The target is a DUF6876 domain-containing protein from Chryseobacterium nematophagum: MKNMFITRNLDEFLKTHGCEFLKELIACMQERVEVSVEEFQVWRLKRKHKNKYILILDDGNYNKIKTLVVTIPNCSVNKLKLYFENDTLTFPNER

The starting binder is a nanobody: DVQLVESGGGLVQPGGSLRLSCAASESLPNINLVAWYRQGPGEQRELVAVISNGGSIYYADSVKGRFTISRDNAKNMVYLLMSNLRPEDTAVYYCNRHIKWPWGQGTQVTVSS

In silico complex, binder last:
């Protein structure tokens, strides 16, 4: 299992908005080679309906690598974009 | 340390069902996330399903609609109910806490006519 770091601001945001599951799922996905080989990952979350979300991974060059459908109860976020680089999950403005 | 032990695998015909169990050695409410993975012959280990203590759930597209993950905190168990099994579901199945735990022995599921 690959170690994953997260900025304090993002960790507090996910905790406050009830979407800590997102960081955990992204860590699980690093077990797949087609994910872990991407040195720069863009993760996009979008609420589909109530507790259902789509989570998309792309390489920052408009090449979609994975699309996941997830259920996250009590998450107050409608949309979120995260970067994963240097084993660290961040907001885009924290890069 | 919490240990997670897989069981419930077996040989089943296509279209059949199995329920896998993941037994935790201590209180499951202290374990936020449990994930089921599988690894078929010559394949990478792939994430199959994830459940959190807060009720968040993910299924891989290959199993969505056929597999159901659930947890019973009172019994310290996580289950993977597998229905309408196909030969491509043949694999060793593992449950794990996603970040820090070593892999267990797993439980073999074989779907064959």
């Amino acid at each position: 299992m690959k170690n994953m770091f997260i900025t304090r601001n993002l960790d507090e945001f996910l905790k406050t908005h009830g979407c800590e599951f997102l960081k955990e799922l992204i860590a699980c996905m690093q077990e797949r080679v087609e994910v872990s080989v991407e040195e720069f990952q863009v993760w996009r979350l979008k609420r589909k309906h109530k507790n259902k979300y789509i989570l998309i991974l792309d390489d920052g060059n408009y090449n979609k690598i994975k699309t996941l459908v997830v259920t996250i109860p009590n998450c107050s976020v409608n949309k979120l974009k995260l970067y994963f680089e240097n084993d660290t999950l961040t907001f885009p403005n924290e890069r | 340390d919490v240990q997670l032990v897989e069981s419930g695998g077996g040989l089943v015909q296509p279209g059949g069902s199995l329920r896998l169990s993941c037994a935790a050695s201590e209180s499951l409410p202290n374990i936020n996330l449990v994930a089921w993975y599988r690894q078929g012959p010559g394949e990478q280990r792939e994430l199959v399903a994830v459940i959190s203590n807060g009720g968040s759930i993910y299924y891989a597209d290959s199993v969505k609609g056929r597999f159901t993950i659930s947890r019973d905190n009172a019994k310290n168990m996580v289950y993977l109910l597998m229905s309408n099994l196909r030969p491509e579901d043949t694999a060793v199945y593992y449950c794990n806490r996603h970040i820090k735990w070593p892999w267990g022995q797993g439980t073999q599921v074989t779907v064959s006519s």

The site spans a helical stretch of the target, including F21, E24, L25, C28 and E31, and a strand running through L68, V70 and T71. The binder's CDR2 loop gathers around target F21 and meets the strand, while its framework covers target C28 and E31 to E34. Numbering is sequential along each chain and follows no antibody scheme. Nothing here is measured: every structure and outcome is a prediction.

## Candidate 1: Y58R

Problem: Binder Y58, in CDR2, rests against target F21, L25, L68 and V70. What happens with Y58R?

Solution: The predicted loss is large, and no reliable pose emerges. Arginine probably brings a charge into a greasy patch that cannot compensate for it.

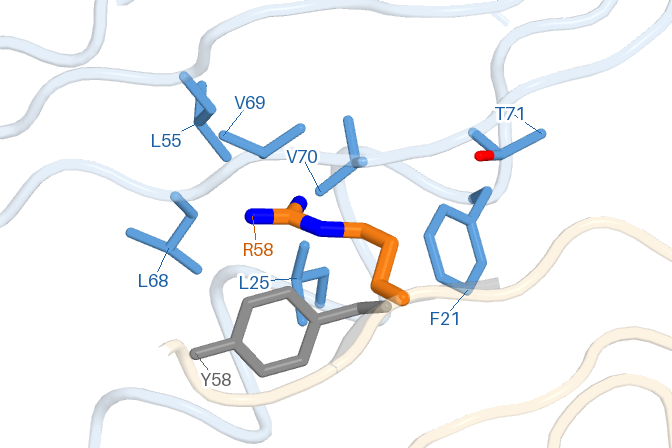
Y58R overlaid on the earlier pose, with the old side chain gray, the new one orange, and target residues including F21, L25, L68 and V70 blue. Dashes in these pictures mark polar contacts in a single prediction; the discussion ignores those that don't recur across predictions.

## Candidate 2: L33K

Problem: In CDR1, binder L33 touches target F21 and E24. How does L33K fare beside a ring and an acid?

Solution: It brings a large predicted loss, with no dependable placement. Nonpolar contact with target F21 may matter more than a possible charge pair.

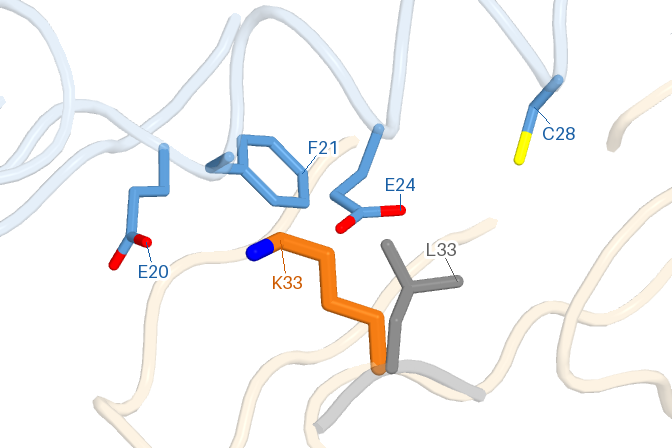
L33K overlaid on the earlier pose, near target F21 and E24.

## Candidate 3: G54W

Problem: Binder G54, in CDR2, only grazes target P73. What does G54W do?

Solution: A predicted loss follows, although tryptophan reaches target E20. The loop may need glycine's backbone freedom more than this contact.

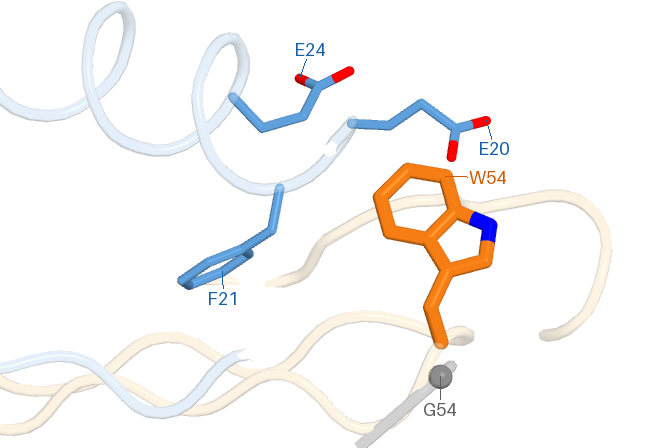
G54W with target E20, F21 and E24.

## Candidate 4: Y58L

Problem: Y58L puts an aliphatic side chain where the binder's tyrosine meets target F21, L25, L68 and V70. What follows?

Solution: The result is a large predicted loss, and the pose is uncertain. Being hydrophobic seems insufficient here, perhaps because leucine lacks the ring's reach and flat face.

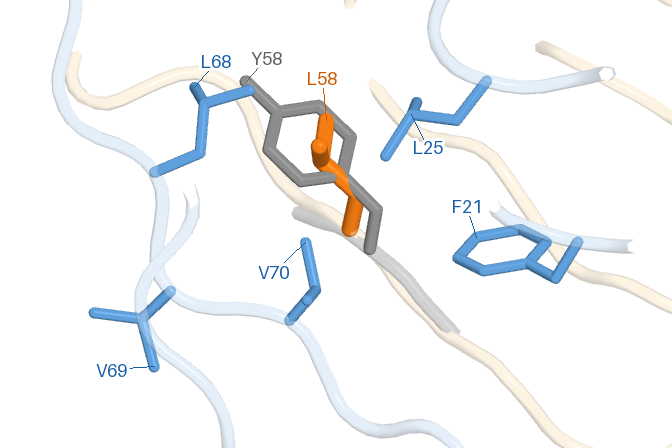
Y58L with target F21, L25, L68 and V70.

## Candidate 5: H98F

Problem: Binder H98, in CDR3, lies against target E24 and hydrogen-bonds to it. What comes of H98F?

Solution: This swap gives a predicted loss. Phenylalanine touches target E24 and A27, but the hydrogen bond is gone, probably leaving bulk beside an acid with little in return.

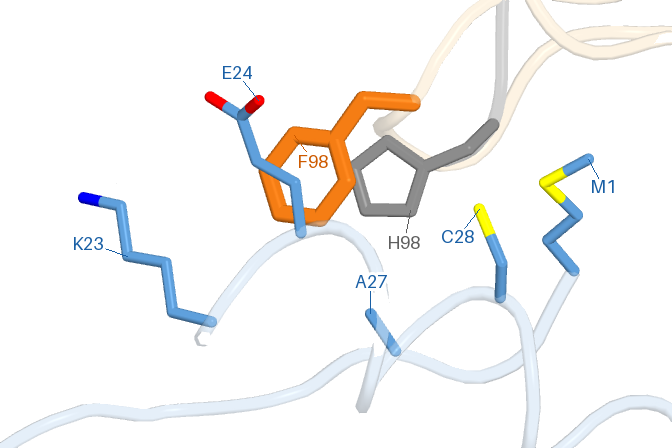
H98F with target E24, A27 and C28.

## Candidate 6: I57A

Problem: Binder I57, in CDR2, forms a backbone-to-backbone hydrogen bond with target T71. Does trimming the side chain with I57A matter?

Solution: Yes, there is a predicted loss. The bond survives and binder I99 picks up target M1, so the contacts do not explain it. A larger side chain may help keep this backbone extended.

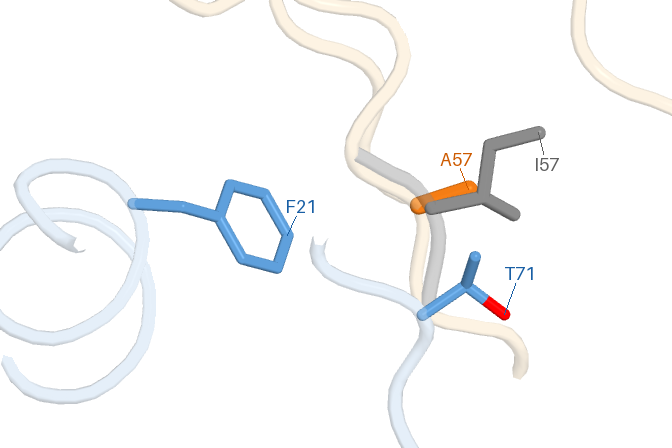
I57A with target F21 and T71.

## Candidate 7: Y58M

Problem: Y58M offers a long, flexible side chain to the tyrosine's partners, target F21, L25, L68 and V70. How does it compare?

Solution: It suffers a large predicted loss. Methionine touches the same residues, and binder K100 adds target M1. Taken with arginine and leucine, this suggests that the patch favors tyrosine's rigid aromatic shape.

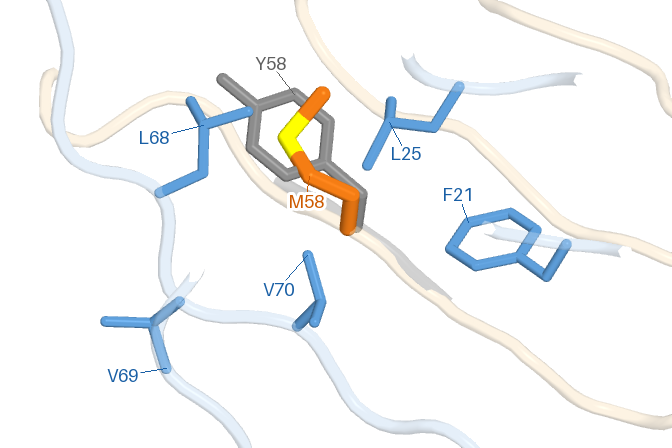
Y58M with target F21, L25, L68 and V70.

## Candidate 8: S56D

Problem: Binder S56, in CDR2, sits against target F21. What is the effect of S56D?

Solution: The effect is a predicted loss. Aspartate keeps target F21 and adds I72, but these nonpolar neighbors are probably poor company for a charge.

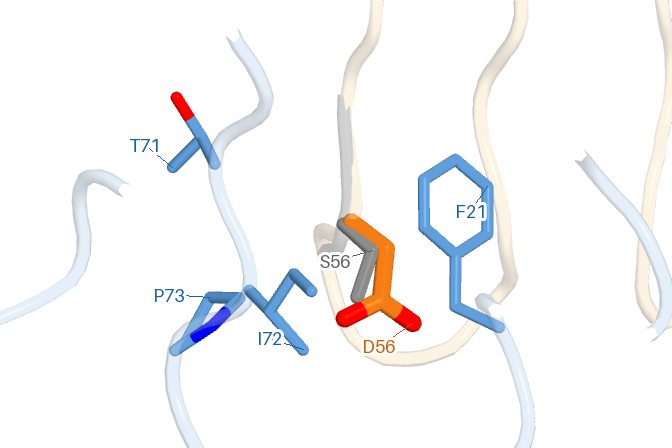
S56D with target F21, T71 and I72.

## Candidate 9: H98G

Problem: H98G removes the binder side chain that touches and hydrogen-bonds to target E24. Which way does the design move?

Solution: It makes a predicted gain and becomes the working design. Glycine only brushes target E24, A27 and C28, while binder W103 now meets target E31. Removing bulk may let the surrounding surface settle closer, which phenylalanine would not allow.

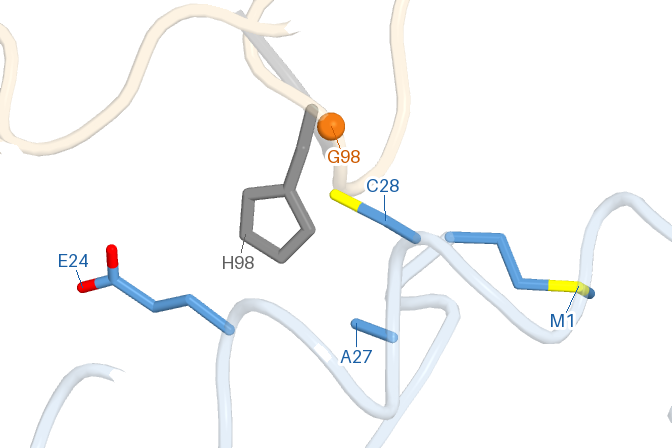
H98G with target E24, A27 and C28.

## Candidate 10: S56K

Problem: S56K places a long, positive side chain where the binder's serine touches target F21. What results?

Solution: A large predicted loss results, with no trustworthy pose. Since aspartate also loses, the difficulty may be size, or charge of either sign.

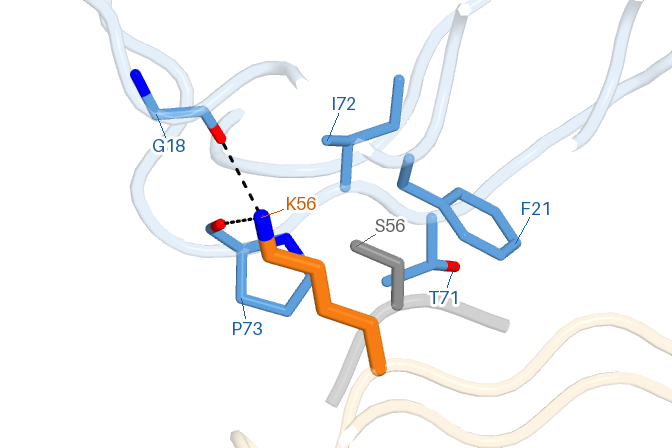
S56K with target F21, I72 and P73.

## Candidate 11: L33V

Problem: L33V shortens the binder's leucine beside target F21 and E24 while keeping it nonpolar. What should we expect?

Solution: A predicted gain carries L33V into the working design. Valine keeps both contacts, binder E46 forms a salt bridge with target R32, and binder L47 reaches target M29. Unlike lysine, a compact nonpolar residue may help the framework seat itself.

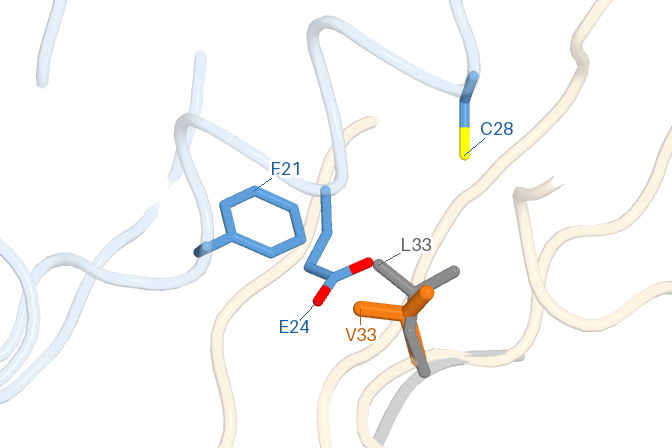
L33V with target F21, E24 and C28.

## Candidate 12: I57Y

Problem: Binder I57 holds target T71 through the backbone. What changes with I57Y?

Solution: This is a predicted gain, and the working design takes it on. Tyrosine retains the backbone bond, lies against target T71 and adds another hydrogen bond to it. Binder R45 now presses against target E31, while the E46 salt bridge and binder Y58's contact with target V70 disappear. The fuller grip on the strand, which alanine cannot offer, probably outweighs those losses.

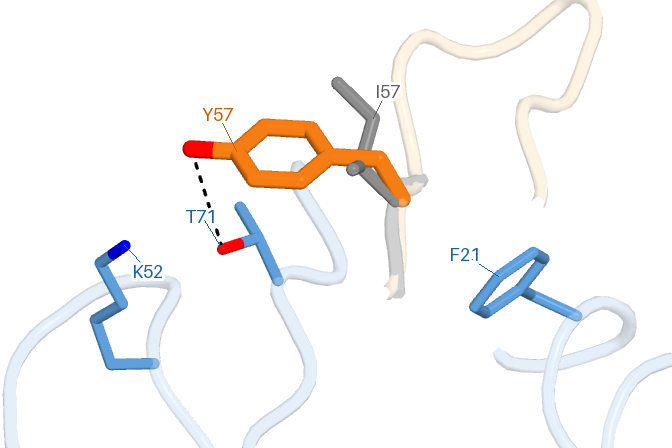
I57Y with target F21, K52 and T71.

## Candidate 13: V50W

Problem: Binder V50, in CDR2, contacts target F21. How does the much bigger side chain of V50W fare?

Solution: It produces a large predicted loss. Tryptophan touches target F21 and L25, and binder N32 hydrogen-bonds to target E24. However, binder V33, R45 and L47 lose their packing against target F21, E31 and C28, respectively. The ring probably wedges the surfaces apart.

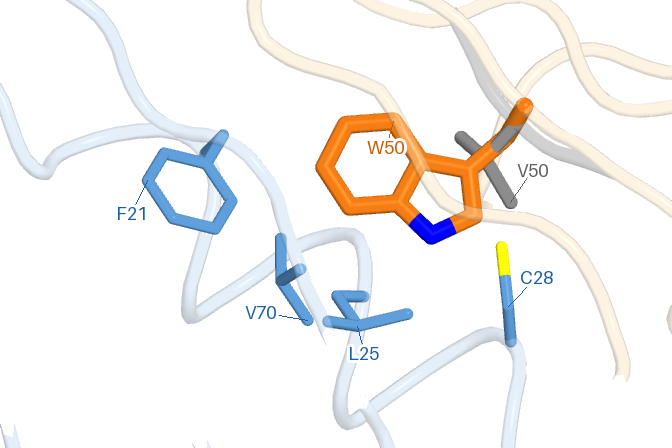
V50W with target F21, L25, C28 and V70.

## Candidate 14: V50D

Problem: V50D sets an acid of roughly valine's size at the same contact with target F21. What happens?

Solution: Again the predicted loss is large, this time without a convincing pose. Burying a carboxylate against that ring probably strips away water without supplying a partner.

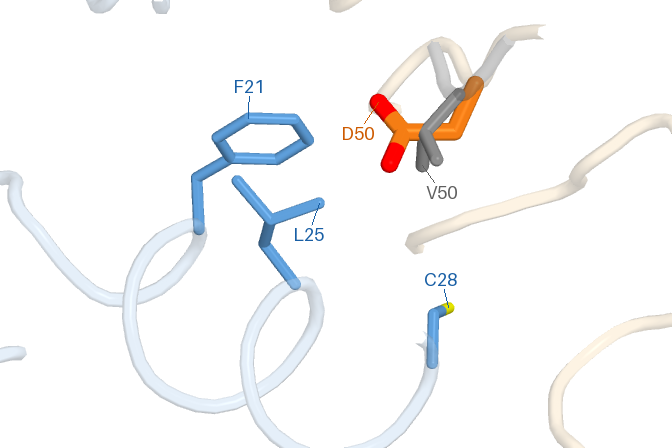
V50D overlaid on the earlier pose, near target F21, L25 and C28.

## Candidate 15: I99Y

Problem: In the working design, CDR3 residue I99 touches target K2. What does I99Y bring?

Solution: The prediction is essentially unchanged, so isoleucine stays. Tyrosine hydrogen-bonds to the backbone of target K2 and touches K2, N3, M4, A27 and Q30. Binder Y37 gains a bond to the backbone of target C28, while binder E46 leaves target R32. Contacts near a possibly mobile chain end may be worth little.

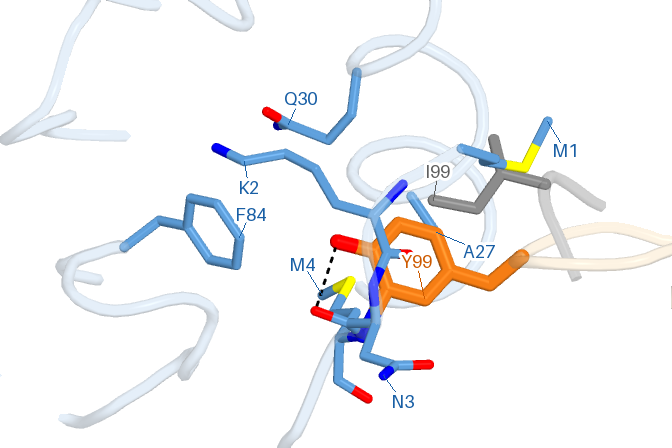
I99Y with target K2, N3, M4, A27 and Q30.

## Candidate 16: S56Q

Problem: S56Q lengthens the binder's serine next to target F21 without adding charge. How does it do?

Solution: The candidate shows a large predicted loss. Glutamine touches target F21, I72 and P73, and binder I99 reaches target A27. Charge alone therefore cannot explain this position, and limited room seems more likely.

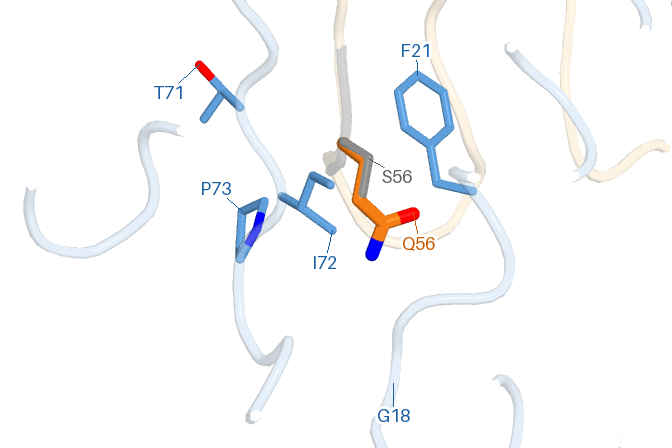
S56Q with target F21, I72 and P73.

## Candidate 17: S56F

Problem: S56F replaces that serine with a ring beside the ring of target F21. What is the outcome?

Solution: It is a large predicted loss. Phenylalanine contacts target F21, L25, V70 and I72, binder N32 bonds to target E24, and binder Y58 regains target V70. Yet binder V33 and V50 both lose target F21, and binder L47 loses target M29. The newcomer seems to displace its neighbors.

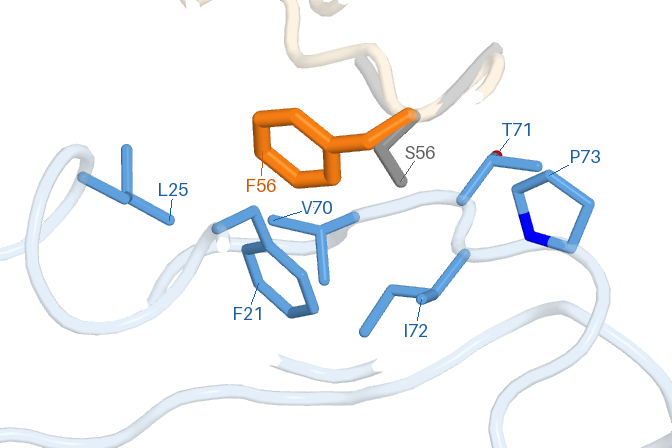
S56F with target F21, L25, V70 and I72.

## What the target wants

The best design is L33V+I57Y+H98G, a large predicted gain over the start, with a confidently modelled interface: DVQLVESGGGLVQPGGSLRLSCAASESLPNINVVAWYRQGPGEQRELVAVISNGGSYYYADSVKGRFTISRDNAKNMVYLLMSNLRPEDTAVYYCNRGIKWPWGQGTQVTVSS

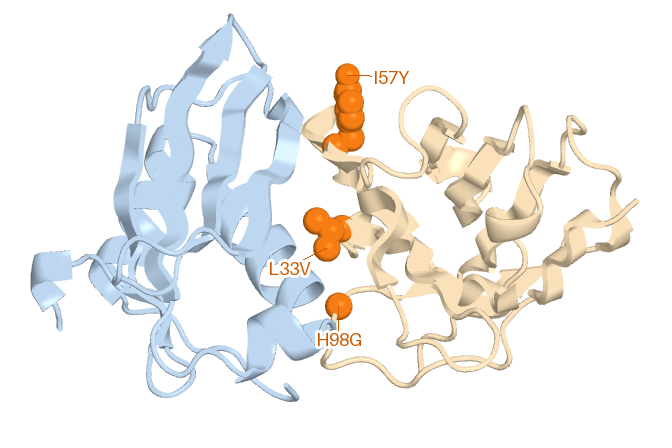
The final complex, with the target pale blue, the binder pale orange and L33V+I57Y+H98G as orange spheres.

The predictions favor a closely fitted, uncharged surface around target F21. On the binder, that means tyrosine at 58, compact nonpolar valines at 33 and 50, and a small serine at 56. They also favor tyrosine at 57, holding target T71 by both backbone and side chain, and glycine at 54 and 98. The framework completes the interface: binder Y37, R45 and W103 meet target E31, with R45 forming a salt bridge, while binder Q44 holds target R32 and V33, and binder L47 covers target C28 and M29.

The predictions disfavor charge at binder positions 33, 50, 56 and 58, extra bulk at 50, 54, 56 and 98, and trimming 57 to alanine. Extra contacts alone do not ensure a predicted gain, especially when the side chain making them costs its neighbors their hold on target F21.